# A helical minibinder against an actinomycete polyketide cyclase

A leucine in a glycine-rich loop was the landmark of this site on the target, an Actinomycetes protein of the polyketide cyclase / dehydrase and lipid transport family.

Target: MAKVEVQVASQMTPEQAWKLASDLGRFDEWLTIFGGWRSAVPDIIEVGTRVSALIKVKGFRNVIHWEVTQYDEPRRIEMRGHGRGGVRIALMMTVGEDPAGSCFHLVADLSGGLLSGPVGSLVAKVLTSDVRKSVQNLAALH

Starting binder, 86 residues: SKNLSPEERAERRKDLLELAKFVGRLIGERFANSKNPRLRRTFKRAARALQRGRLGPEYREFDKVVAEVMAKNAAKKAAGIEPDDD

Modelled complex:
Amino acid sequence: MAKVEVQVASQMTPEQAWKLASDLGRFDEWLTIFGGWRSAVPDIIEVGTRVSALIKVKGFRNVIHWEVTQYDEPRRIEMRGHGRGGVRIALMMTVGEDPAGSCFHLVADLSGGLLSGPVGSLVAKVLTSDVRKSVQNLAALH
Amino acid sequence: SKNLSPEERAERRKDLLELAKFVGRLIGERFANSKNPRLRRTFKRAARALQRGRLGPEYREFDKVVAEVMAKNAAKKAAGIEPDDD
Repeated sequence: MAKVEVQVASQMTPEQAWKLASDLGRFDEWLTIFGGWRSAVPDIIEVGTRVSALIKVKGFRNVIHWEVTQYDEPRRIEMRGHGRGGVRIALMMTVGEDPAGSCFHLVADLSGGLLSGPVGSLVAKVLTSDVRKSVQNLAALH
Repeated sequence: SKNLSPEERAERRKDLLELAKFVGRLIGERFANSKNPRLRRTFKRAARALQRGRLGPEYREFDKVVAEVMAKNAAKKAAGIEPDDD
């Protein structure tokens, strides 16, 4: 299974960190691979919430259709996404305590088609740097 | 079994090829200079085939070599040996 996993500490309190990470209107300020929302964006996030976002990576563009499958505010969100080419993503993000203030923990499992085999693990390994940079941006945002 | 129209089949193939080309671009920046000659050679062959619109045996060979490298590195980690640079 192709897995992206990053952990990044922030000086924000866990409450501040969660408020920023869950502010869908500010995703373009920190998520390097974000190309904009392609659906309505709700005021409230809950289990069953559906949103669609354009993801741009190295010239590749894919609209990912997300559904929230777990929402344990202010600690944890899980989502499932699907996109063109058979792409499937299972995403988990948590905010916890850290001596520096708080810690973001993001895990994304990539699958479907080409991504389910050994090459998918290479893709995940390379994407991890883009994801880490994005979460580092988020951790420094305030 | 499947009742996809010719247009639907063509669209799914186009999407799969675009994903494969993205995978090739993404990996190429990281592995173009791999120290493993089989990994480097099979990657280049797969990437060239994709540029010509072919997704088939060259990709499968590269995928197989990746699996072999991953298995060797996992065995080295279990034995406490530093894995190869791939």

That leucine, target Leu114, preceded a largely hydrophobic helix face running from Pro118 to Leu127. The binder's first helix covered both and reached target Phe60 and Arg84, while its third helix lay against target Pro118 and Val119. Every statement about binding here came from a prediction, and the structures too were computed, not measured.

Each variant was made from, and compared with, the best design so far, called the parent sequence.

## 1. Thr42Leu

Thr42, in the binder's second helix, had no steady contact with the target. With leucine there, predicted binding was weaker. Leu42 made no steady contact either, although binder Leu16 lost target Leu114, so any effect was presumably indirect.

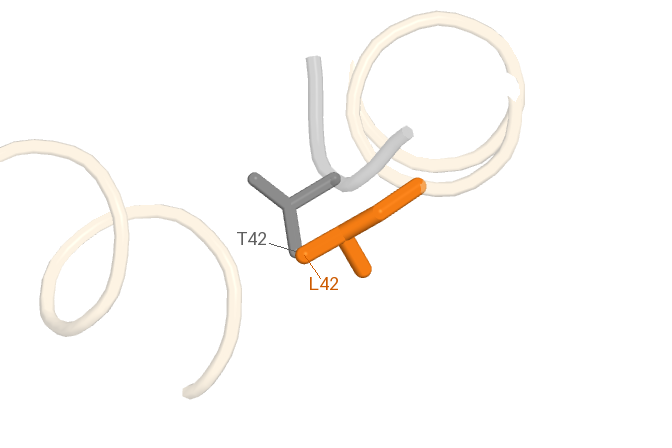
Thr42Leu, with the old side chain gray and the new one orange; target residues, blue in close-ups, are too distant to appear here. Each close-up shows one of several predicted models, with close polar atoms joined by dashes; the text follows the consensus of the predictions, so the two can differ.

## 2. Val23Met

Binder Val23, in the first helix, rested against target Val123. Methionine sent computed binding sharply down. The model could not place this variant reliably, so crowding by the longer side chain was only a guess.

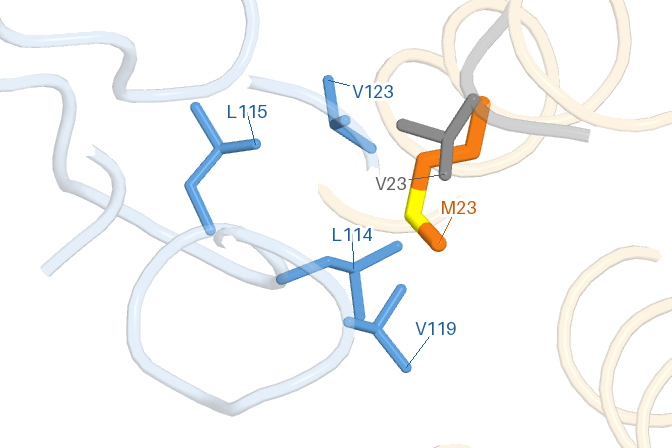
Val23Met with target Leu114, Leu115, Val119 and Val123.

## 3. Glu18Ile

Glu18, also in the binder's first helix, only grazed target Phe60. The isoleucine variant was predicted to bind more tightly and became the parent sequence. Ile18 lay against target Phe60, Arg84 and Gly85. Covering that patch with a nonpolar side chain probably outweighed the loss of binder Asp15's salt bridge to target Arg84.

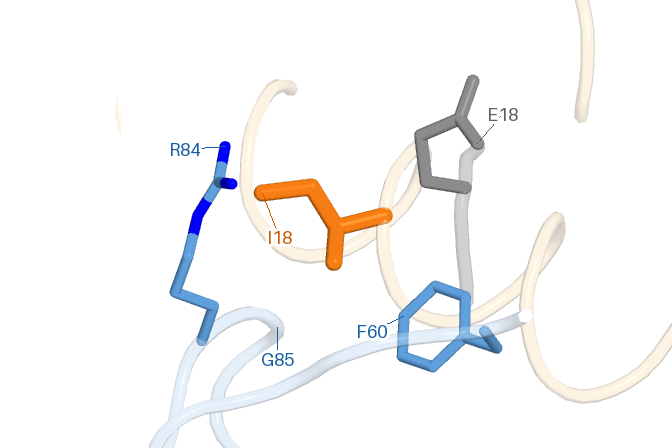
Glu18Ile with target Phe60, Arg84 and Gly85.

## 4. Val23Leu

Binder Val23 now touched target Leu114 and Val123. Leucine made the design far less likely to bind, by the model. Of those partners it kept only Leu114, and binder Phe22 lost target Leu127. Like methionine, leucine may have been too long for the space.

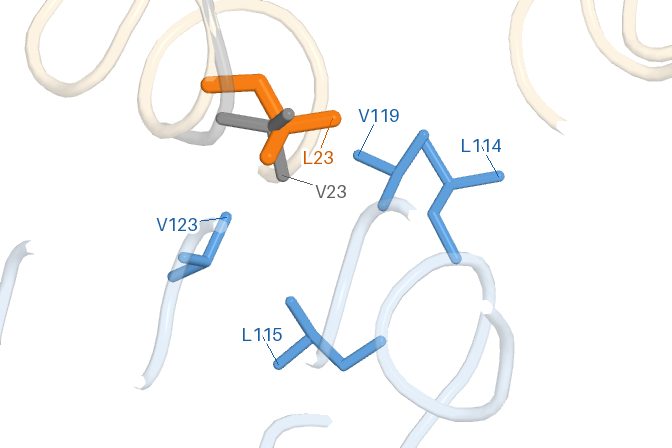
Val23Leu among target Leu114, Leu115, Val119 and Val123.

## 5. Asp15Ala

In the binder's first helix, Asp15 sat against target Gly85. Predicted binding was much weaker with alanine. Ala15 kept that contact, so the local packing did not explain the drop. Farther off, binder Leu50 lost target Leu114 and binder Met70 lost target Leu122, suggesting a shifted pose.

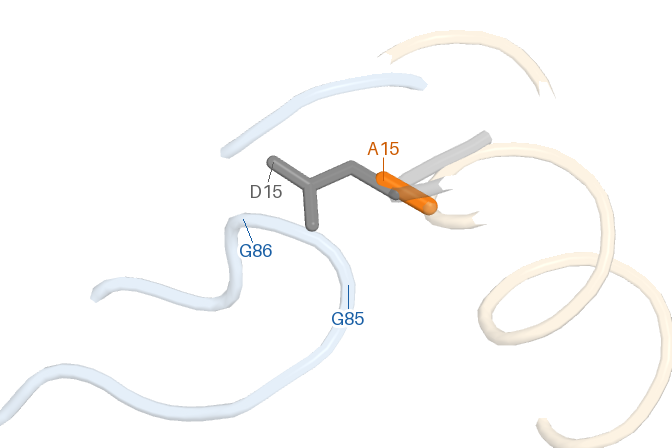
Asp15Ala beside target Gly85 and Gly86.

## 6. Asp63Tyr

Asp63, in the binder's third helix, touched target Pro118 and hydrogen-bonded to the backbone of target Val119. Computed binding fell steeply with tyrosine. The ring met target Leu114, Gly117, Pro118 and Val119, but the hydrogen bond moved to the Leu114 backbone. Aspartate probably capped the start of the target helix, where free backbone NH groups suit a carboxylate.

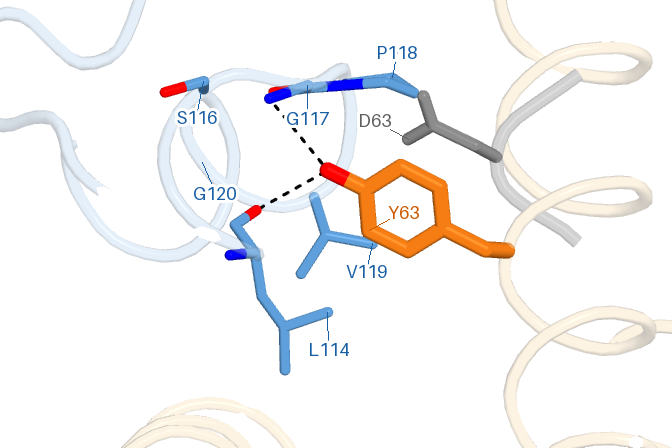
Asp63Tyr with target Leu114 and Ser116 through Gly120.

## 7. Leu50Trp

From the second helix, binder Leu50 reached target Leu114. The tryptophan variant was predicted to bind more weakly. Trp50 held no steady target contact, and binder Leu16 and Leu55 also lost target Leu114. The bulky ring probably disturbed this cluster of leucines.

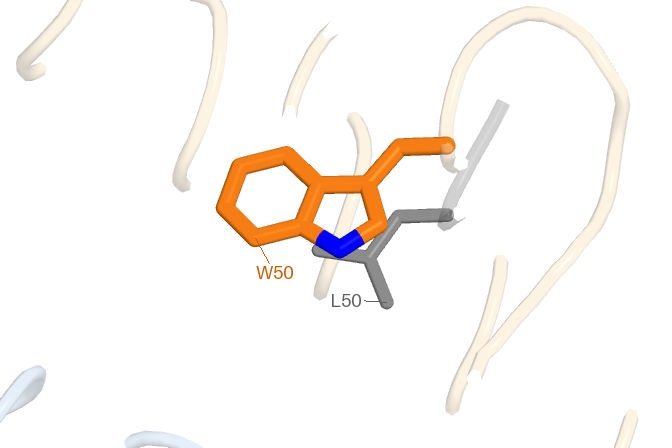
Leu50Trp, with the old binder laid onto the new pose and no target residue near enough to draw.

## 8. Thr42Leu

Binder Thr42, still without a steady target contact, was mutated to leucine again, now alongside Ile18. Predicted binding was much stronger, and this variant became the parent sequence. Leu42 stayed off the interface, but binder Val23 and Asp63 gained packing against target Val119. Leucine may have adjusted how the binder's helices sat together, in a way that paid off only with Ile18 present.

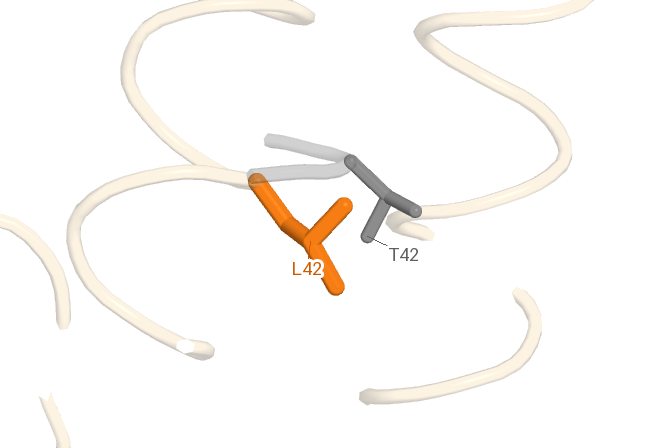
Thr42Leu, with no target residue close enough to show.

## 9. Leu16Arg

Binder Leu16, in the first helix, leaned on target Leu114. With arginine, computed binding went far down. Arg16 found no lasting target partner, and binder Leu50 also lost target Leu114. A charge was probably a poor fit for this hydrophobic cluster.

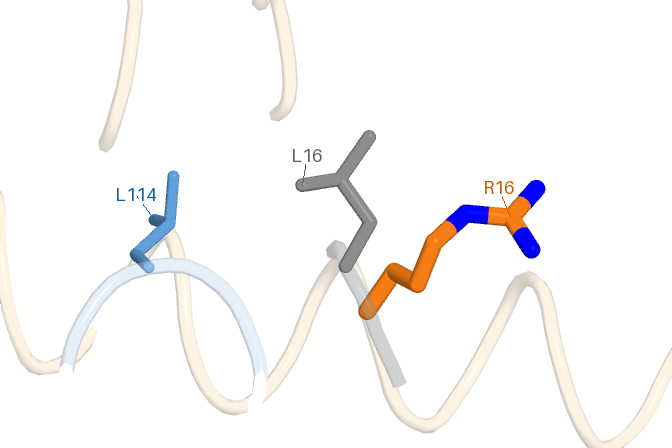
Leu16Arg beside target Leu114.

## 10. Ala49Asp

Ala49, in the binder's second helix, had no stable contact with the target. The aspartate variant was much less likely to bind, by the model. Asp49 made none either, but binder Tyr59 lost its hydrogen bond to the backbone of target Leu114. Aspartate, charged and a poor helix former, may have unsettled the supporting fold.

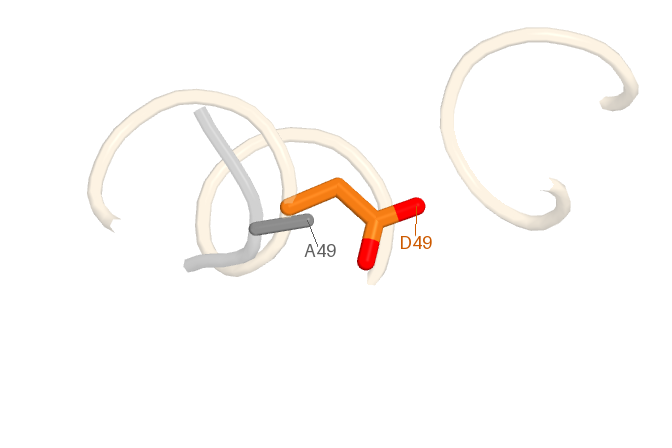
Ala49Asp, with no target residue within drawing range.

## 11. Asp84Asn

Binder Asp84 lay in the C-terminal tail, without a steady target partner. Asparagine left predicted binding essentially unchanged and was not carried forward. It likewise made no lasting contact, so this charge seemed to matter little.

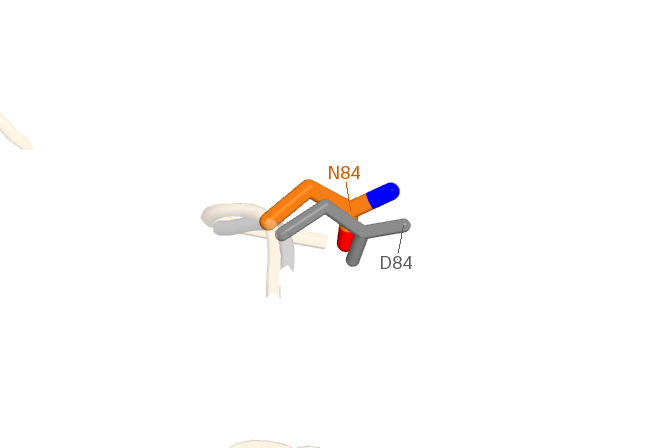
Asp84Asn, with no target residue near enough to appear.

## 12. Val23Leu

Binder Val23 by now nestled among target Leu114, Val119 and Val123. Leucine, tried in this newer parent sequence, was predicted to bind far more weakly. It touched only target Val119, and binder Leu26 lost target Val126. The space again appeared to suit the shorter valine.

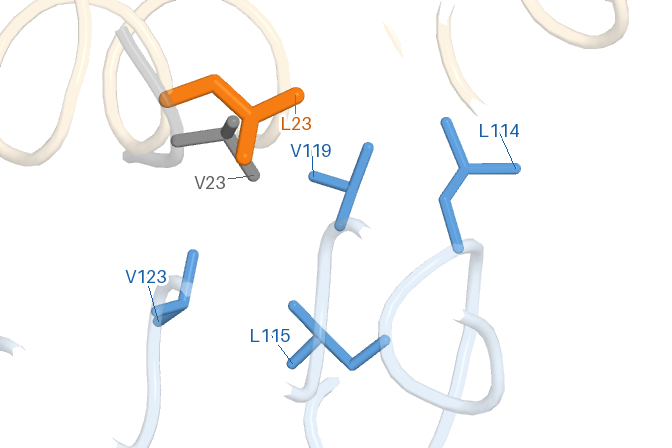
Val23Leu with target Leu114, Leu115, Val119 and Val123.

## 13. Gly56Pro

Gly56, in the loop before the binder's third helix, made no regular target contact. Proline lowered computed binding greatly, and no dependable docked arrangement emerged. The turn may have needed backbone angles open to glycine but closed to proline.

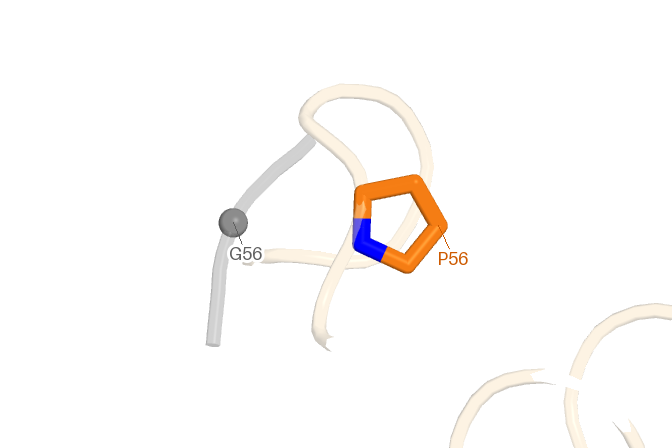
Gly56Pro laid onto the earlier design's pose, with no target residue close enough to draw.

## 14. Asp63Lys

Binder Asp63 contacted target Pro118 and Val119, hydrogen-bonding to the latter's backbone. Reversing the charge with lysine made predicted binding much weaker. Lys63 retained only the packing against target Val119. As with tyrosine, that hydrogen bond was gone, consistent with the loss of a helix cap.

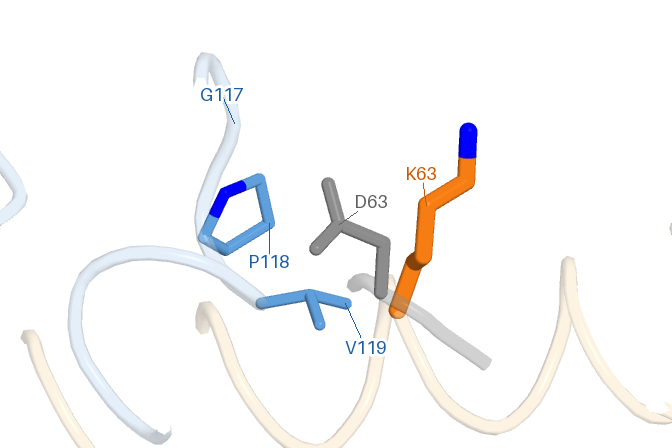
Asp63Lys beside target Gly117, Pro118 and Val119.

## 15. Leu19Ile

Binder Leu19, in the first helix, met target Gly85, Gly113, Leu114 and Leu115. Computed binding stayed about level with isoleucine, and the parent sequence was kept. Ile19 held the target leucines but not the glycines, suggesting that the leucine contacts mattered more.

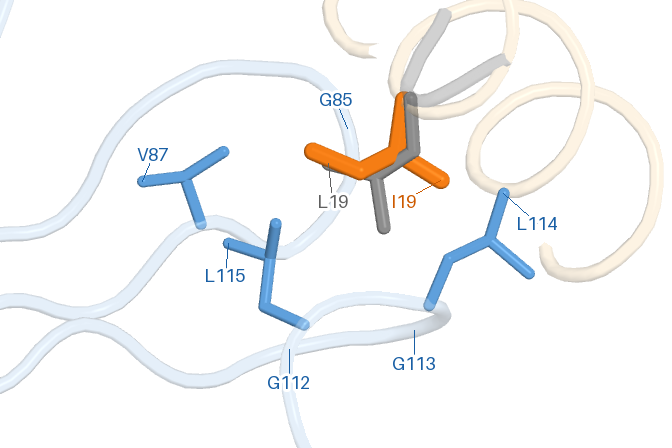
Leu19Ile with target Gly85, Val87 and Gly112 through Leu115.

## 16. Phe22Ile

Binder Phe22, in the first helix, bridged target Phe60 and Val123. With isoleucine, the design was predicted to bind more weakly. Ile22 reached only target Phe60, and binder Val23 lost target Leu114 and Val119. Spanning the gap between the target's strand and helix probably required the larger ring.

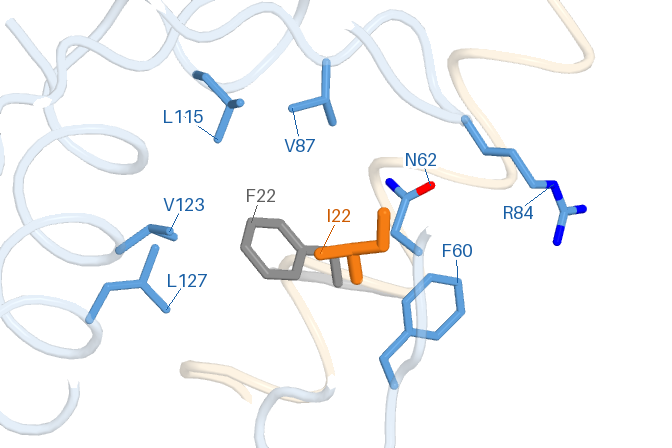
Phe22Ile among target residues including Phe60, Val87, Val123 and Leu127.

## What the target wants from a binder

The best design carried Glu18Ile and Thr42Leu. It had a confidently modelled interface and was predicted to bind much more tightly than the start.

Final binder: SKNLSPEERAERRKDLLILAKFVGRLIGERFANSKNPRLRRLFKRAARALQRGRLGPEYREFDKVVAEVMAKNAAKKAAGIEPDDD

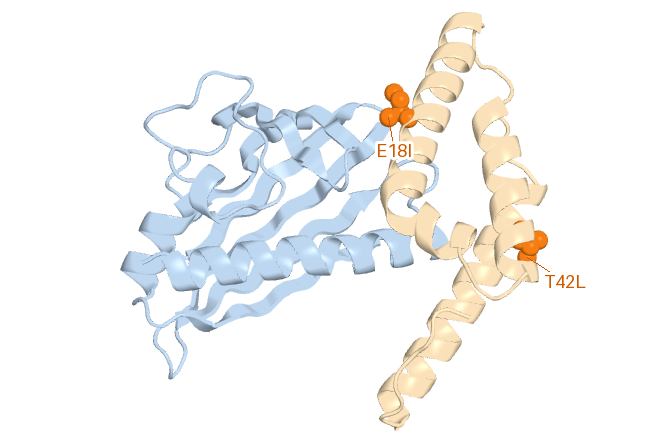
The final complex, with the target pale blue, the binder pale orange, and the Glu18Ile and Thr42Leu side chains as orange spheres.

The predictions favored a closely fitted hydrophobic face. Binder Leu16, Leu19, Val23, Leu50, Leu55 and Tyr59 surrounded target Leu114, with the tyrosine also hydrogen-bonding to its backbone. Along the binder's first helix, the model preferred isoleucine to glutamate at 18, an aromatic ring at 22 and compact valine at 23, and accepted leucine or isoleucine at 19. Binder Leu26, Ile27, Val66 and Met70 helped cover the target helix, though they were never varied.

The predictions also favored aspartate at binder position 63, apparently as a cap for the target helix, and aspartate over alanine at 15, for less clear reasons. They argued against charge at 16, extra bulk at 23 or 50, aspartate at 49 and proline at 56. Even positions off the interface counted, and their effect could depend on the rest of the binder: leucine at 42 was favored only once Ile18 was in place.